The target is a cupin domain-containing protein from Bacillales.

Target sequence: MEIYRAYLQPNSTYYPEKHHHNTTELATIMSGTITININNESYILNQHDSISFSTDGTHSYANHTNDVVVLHIILKYEI

Starting nanobody, numbered sequentially along the chain: QVQLVESGGGLVQAGGSLRLSCAASGRTDSIEVVGWFRQAPGKERDIVAAIDWGNGNTYYADSVKGRFTISRDNAKNTVYLQMNSLKPEDTAVYYCNAWLAVSGPPPEPASWGQGTQVTVSS

Here is the predicted structure of the unmutated complex.
Amino acid sequence: MEIYRAYLQPNSTYYPEKHHHNTTELATIMSGTITININNESYILNQHDSISFSTDGTHSYANHTNDVVVLHIILKYEI
Amino acid sequence: QVQLVESGGGLVQAGGSLRLSCAASGRTDSIEVVGWFRQAPGKERDIVAAIDWGNGNTYYADSVKGRFTISRDNAKNTVYLQMNSLKPEDTAVYYCNAWLAVSGPPPEPASWGQGTQVTVSS
């Protein structure tokens, strides 16, 4: 299990590298508002919101705001 | 929905120990990961430790490695944070949070508890 604290600059998008299949990605927002795109669907998360999803497809994290977004990203690999 | 209740905080002198508890209720069969976070005054919440609910794998922030231990009691649906060799910089409100397994990726509201204050005096 890997955990990152990420800082997304205003008006930027982060495209994670493709993970090993059977990876679960979890995130929780520490500050700001982020848009997460998962398989062409967009989800808006505010401070302290959480999300869990399979990384079988593509995803991205977008900061469409003028503030830095702070979040934790957790990668949970296949047993 | 999962409900989390933190307890075990208090005032302790530097070098002392505390054990925090995070009691989970509700849909506990949906839990993927439980994490302990802390928020010092004027700062954002920061992860301290996490445990994989299924396999028991753990994560620790560098600042607490060797001093803090996260564990789970299967029978009680409770996660513990054993905090040893406490330092004044460990002073914070400690929160637990759970990530839940869901079918598909709709966001879930965070399952944060109310927090428990830990104060380490010199």

All structures and binding changes described here are predictions from computation, not experimental observations.

## Tyrosine at position 52

What does D52Y do in the binder's CDR2?

It is predicted to be damaging, so the starting design remains the reference, the best design so far. Binder Asp52 lies against target Lys76 and forms a salt bridge with it. Tyrosine still touches that lysine and also reaches target Met1, but it has no negative charge to offer. The lost charge pairing probably outweighs the added surface.

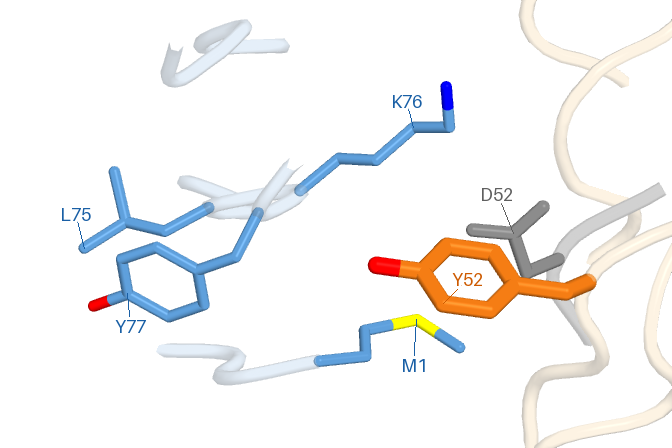
D52Y near target Met1 and Lys76, with the old side chain gray, the new one orange and target residues blue. These views use one predicted model apiece and draw its polar contacts as dashes; the discussion ignores those that don't recur across predictions.

## Tyrosine at position 33

How does V33Y, in CDR1, compare?

The mutant ranks lower and is dropped. Binder Val33 rests on target Met1 and Leu26, whereas tyrosine keeps Met1 and trades Leu26 for Ile74 and Lys76. CDR3 gains backbone hydrogen bonds, but binder Ile47 loses its bond to target His72, and binder Trp99 its bond to the backbone of target Ala27. The ring may be too bulky to fit without disturbing its neighbors.

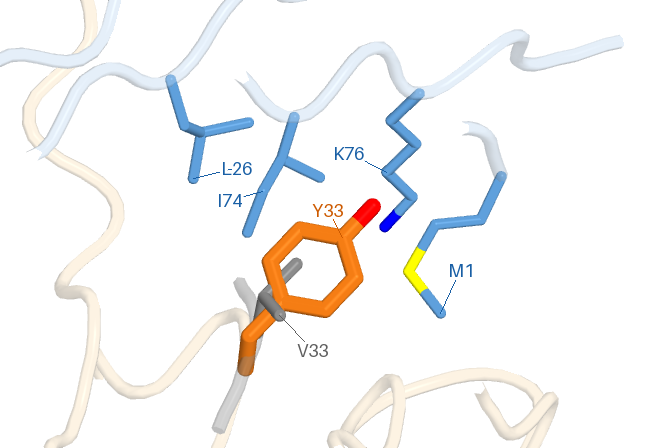
V33Y with target Met1, Leu26, Ile74 and Lys76.

## Glycine at position 99

What happens to the interface with W99G?

Computed binding goes down sharply, and the reference stays. In CDR3, binder Trp99 covers target Leu26, Thr28 and Ile74 and hydrogen-bonds to the backbone of Ala27. Glycine only grazes Leu26 and Ser52, and binder Val33 also loses its contacts. This largely hydrophobic patch on the target's strands appears to need a side chain covering it.

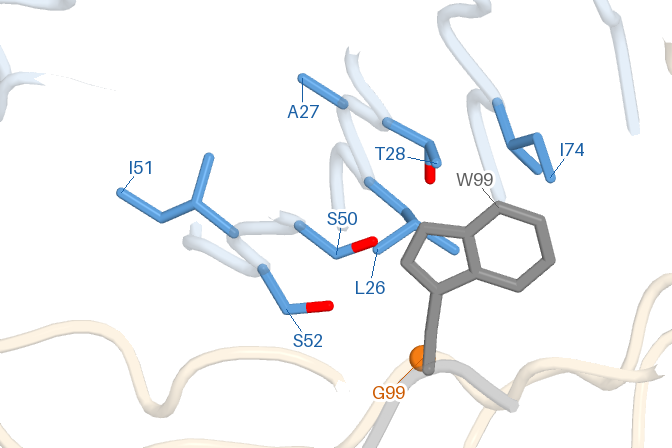
W99G with target Leu26, Ala27, Thr28 and Ile74.

## Phenylalanine at position 57

What is the effect of N57F in CDR2?

It is predicted to be harmless but brings no gain, so it is not kept. Asparagine and phenylalanine alike only brush target Met1. A hydrophobic ring presumably adds little when there is almost nothing to bury it against.

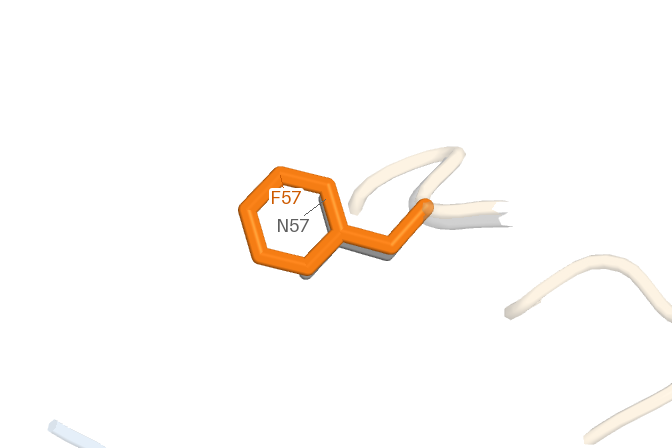
N57F, with no target residue close enough to be drawn.

## Positions 99 and 100

How does the binder fare with W99I+L100G in CDR3?

The pair is predicted to be advantageous, and this mutant becomes the reference. Ile99 contacts target Leu26 and Ser50, giving up tryptophan's contacts with Thr28, Ile74 and the Ala27 backbone. Leu100 only skimmed target Ser52, and Gly100 has no lasting contact.

Elsewhere, binder Val33 reaches target Ile74, and binder Ala110 gains a backbone bond with target His48. Binder Glu32 exchanges its salt bridge with target Lys76 for a hydrogen bond to Ser52. A compact hydrophobic residue beside a flexible glycine may let the loop settle better, though neither swap can be credited alone.

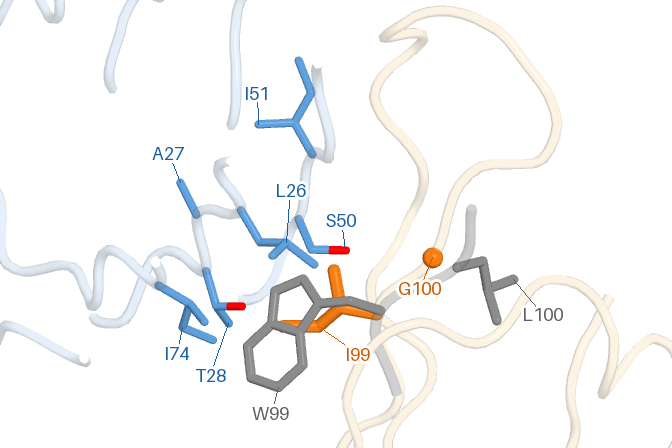
W99I+L100G with target Leu26, Thr28, Ser50 and Ile74.

## Positions 33 and 110

Where does V33I+A110S rank?

It ranks about level with the reference, which is retained. In CDR1, Ile33 keeps target Met1 and Leu26 but loses Ile74. In CDR3, Ser110 preserves the backbone bond with target His48 and adds a side-chain bond to the same residue's backbone, while losing alanine's contact with Asp49. These modest gains and losses may simply cancel.

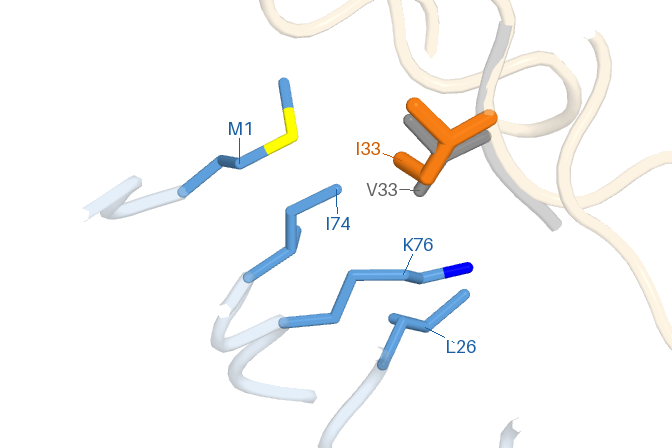
V33I with target Met1, Leu26, Ile74 and Lys76.

## Serine at position 105

What comes of P105S in CDR3?

The swap is predicted to be tolerated, with no benefit, and is left behind. Binder Pro105 nestles against target Ile38, Tyr43, Ile51 and Phe53, while serine makes only glancing contact with Tyr43. Binder Glu108 also loses its backbone bond with target Ser50. The contacts do not explain why so much can go at so little predicted cost.

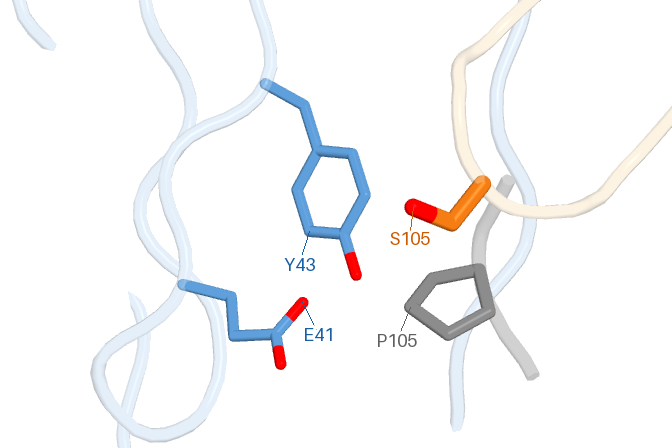
P105S near target Glu41 and Tyr43, with the old binder laid onto the new pose.

## Positions 101 and 109

What do the CDR3 swaps A101V+P109A change?

Computed binding stays about the same, and so does the reference. Ala101 was only just touching target Ser52, and valine finds no regular partner. Position 109 skims target Asp49 as either proline or alanine. Binder Pro106 gains target Tyr43, while binder Ile99 loses Ser50 and Ala110 its backbone bond with His48. Neither swapped side chain seems to carry much of the interface.

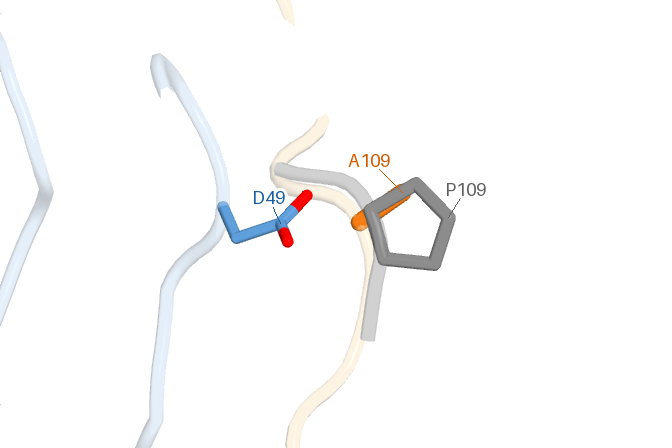
P109A with target Asp49.

## Positions 100 and 104

How does CDR3 respond to G100F+G104S?

The mutant is predicted to be harmed by the pair and is discarded. Phe100 merely grazes target Ser52, and Ser104 loses glycine's faint contact with that residue. Binder Glu32 returns from target Ser52 to its salt bridge with Lys76, while binder Val33 loses Ile74 and Pro105 loses Ile51. Replacing the glycines may restrict the loop's shape, but either swap could be responsible.

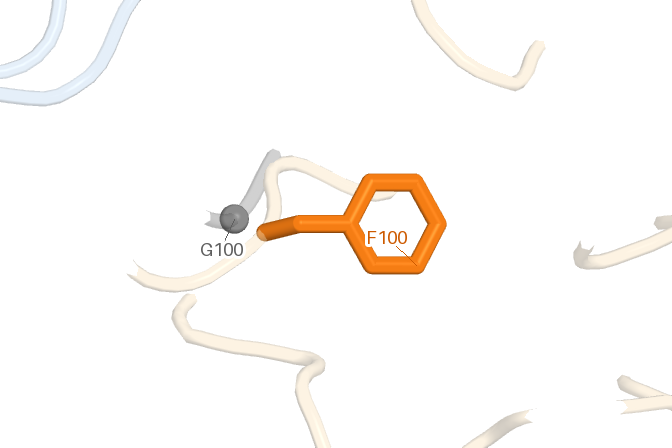
G100F, with no target residue near enough to be drawn.

## Arginine at position 108

What follows from the charge reversal E108R in CDR3?

The ranking hardly moves, and the reference keeps Glu108. Both residues make the same backbone-to-backbone hydrogen bond with target Ser50. Because that bond does not use the side chain, the charge here probably matters little.

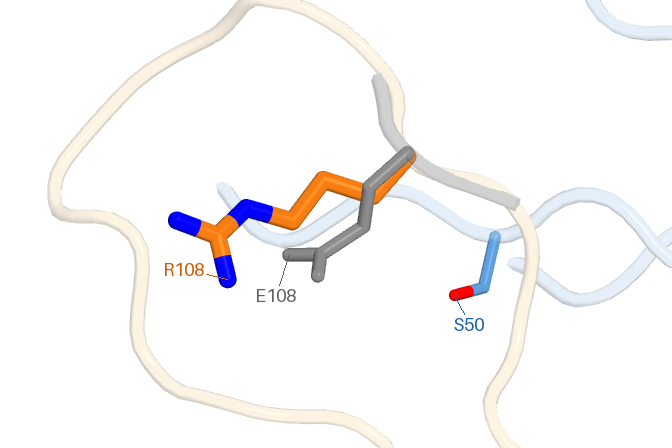
E108R with target Ser50.

## Asparagine at position 32

What does E32N do in CDR1?

Computed binding goes up, and the swap is carried into a new reference. Binder Glu32 hydrogen-bonded to target Ser52 and, through its backbone, to Lys76. The shorter, neutral asparagine lies against target Leu26 and hydrogen-bonds to Lys76.

CDR3 adjusts as well: Ile99 gains target Ile74, and the backbones of Gly100 and Ala101 bond to target Ser50 and Ser52, respectively. Binder Val33 loses target Ile74, Phe37 loses His72, and Ile99 loses Ser50. An amide may sit more comfortably than a charge beside Leu26, while also freeing Ser52 for CDR3.

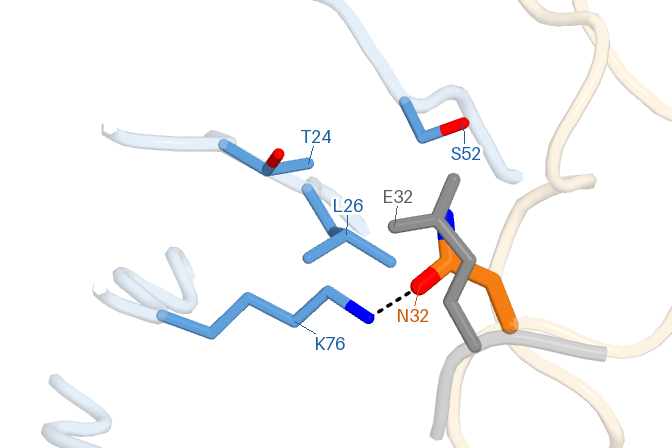
E32N with target Thr24, Leu26, Ser52 and Lys76.

## Valine at position 99

How does I99V compare in CDR3?

It is predicted to be tolerated without being helpful, so Ile99 stays. Valine touches target Leu26, Thr28 and Ile74, just as isoleucine does. Although a carbon smaller, it is also branched and hydrophobic, which seems to be enough for this patch.

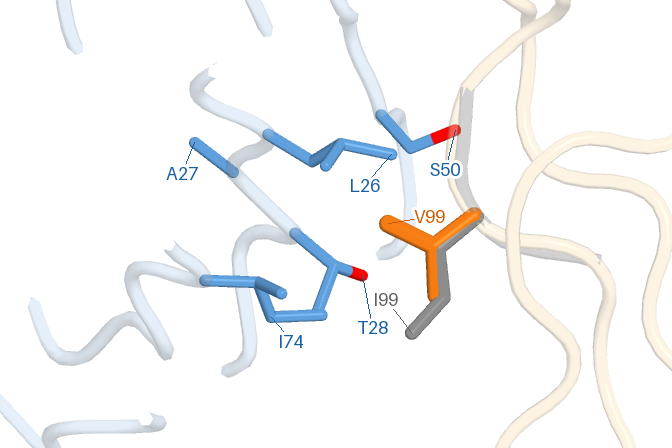
I99V with target Leu26, Thr28 and Ile74.

## Glycine at 99 and tyrosine at 100

What is the result of I99G+G100Y in CDR3?

This mutant ranks far lower and is set aside. Gly99 gives up isoleucine's hold on target Leu26, Thr28 and Ile74, leaving just a light touch on Leu26. The backbone bond from position 100 moves from target Ser50 to Ser52, and the binder's pose shifts. Binder Asn32, Ala101 and Pro105 lose contacts, while Val33, Phe37 and Glu44 gain some. The uncovered patch is a likely cause, as with W99G, although the tyrosine may contribute.

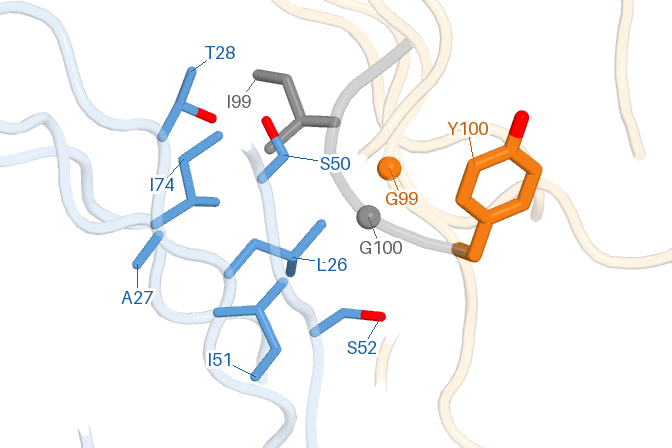
I99G+G100Y with target Leu26, Thr28, Ser50, Ser52 and Ile74.

## Threonine at position 51

What effect does I51T have in CDR2?

The swap is predicted to be neutral and is not adopted. Binder position 51 has only marginal contact with target Met1 as either residue, so the interface probably has little stake in its polarity.

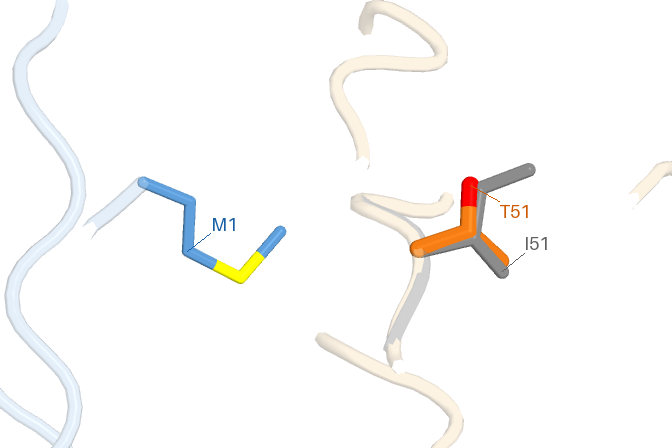
I51T with target Met1.

## Positions 59 and 109

How does Y59M+P109N fare?

Computed binding goes down, leaving the reference in place. In CDR2, Met59 keeps tyrosine's contact with target Ile3 and adds Met1. In CDR3, Asn109 skims target Asp49 as proline did, but neighboring Ala110 loses its contact with target His48 and its backbone bond to Asp49. The cost could come from that loosening or from losing the aromatic ring. Alanine was tolerated at 109 in another pair, so proline itself does not appear essential.

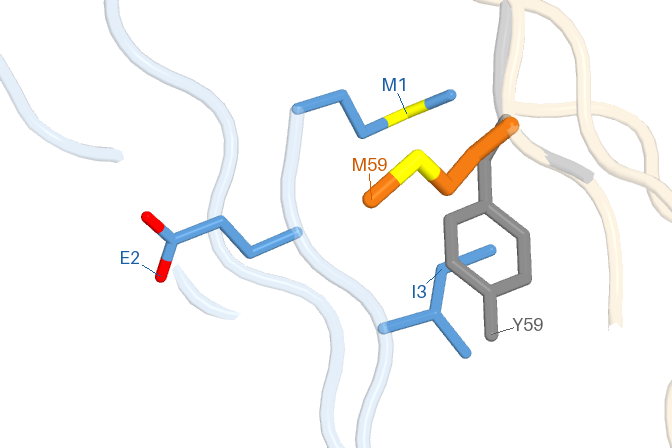
Y59M with target Met1, Glu2 and Ile3.

## Positions 99 and 102

What happens with I99F+V102R in CDR3?

The pair is predicted to be severely damaging and is not kept. Phe99 touches target Leu26, Thr28 and Ile74, as isoleucine does, and position 102 has no stable target contact as valine or arginine. Binder Phe37 regains target His72, but Val33 loses Leu26, Asp46 its hydrogen bond to His72, and Gly100 its backbone bond to Ser50. The rigid ring may displace its neighbors, or the arginine may alter the loop; this mutant cannot separate the two.

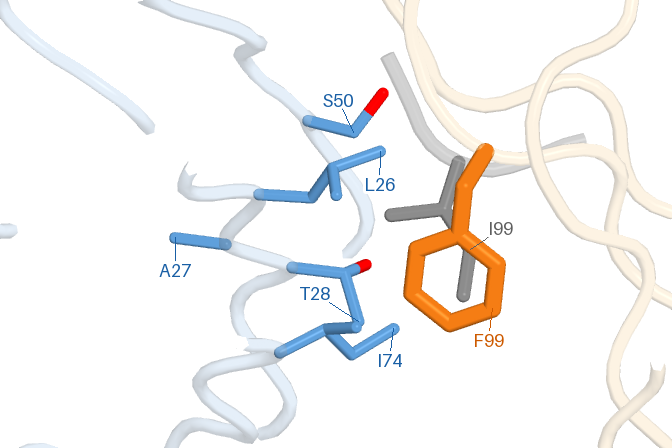
I99F with target Leu26, Thr28 and Ile74.

## The resulting design

The best design carries E32N+W99I+L100G. It ranks far higher than the starting nanobody, and its interface is predicted with confidence.

Final sequence: QVQLVESGGGLVQAGGSLRLSCAASGRTDSINVVGWFRQAPGKERDIVAAIDWGNGNTYYADSVKGRFTISRDNAKNTVYLQMNSLKPEDTAVYYCNAIGAVSGPPPEPASWGQGTQVTVSS

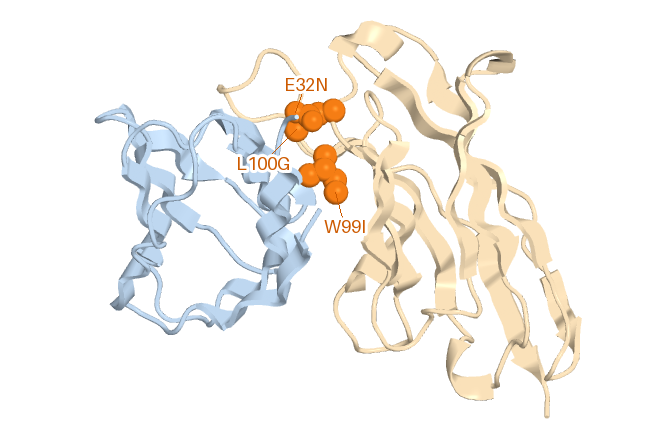
The whole final complex, with the target pale blue, the binder pale orange and side chains that differ from the start as orange spheres.

## What this target wants from a binder

The predictions favor a compact, branched hydrophobic residue, isoleucine or valine, at binder position 99, covering target Leu26, Thr28 and Ile74. Around it they favor neutral asparagine at 32, valine or isoleucine at 33, and aspartate at 52 to pair with target Lys76. Glycine at 100 and tyrosine at 59 belong to the best design, though neither was changed alone.

CDR3 also binds through its backbone, with positions 100, 101, 108 and 110 bonding to the target strand that holds Asp49, Ser50 and Ser52. Its prolines at 105 to 107 lie against target Tyr43, though Pro105 appears replaceable. The framework supplies much of the rest: Phe37 and Trp112 meet target Met30, Asp46 pairs with Arg5, and Ile47 rests on Ile3 and His72. These framework residues were never swapped, so their preferences are untested.

The predictions argue against glycine at 99 and tyrosine at 33 or 52. Aromatic residues at 100 and phenylalanine at 99 also deserve caution, although they appeared only alongside other swaps. The swaps tried at binder positions 51, 57 and 108, where the side chains scarcely meet the target, offer no predicted gain.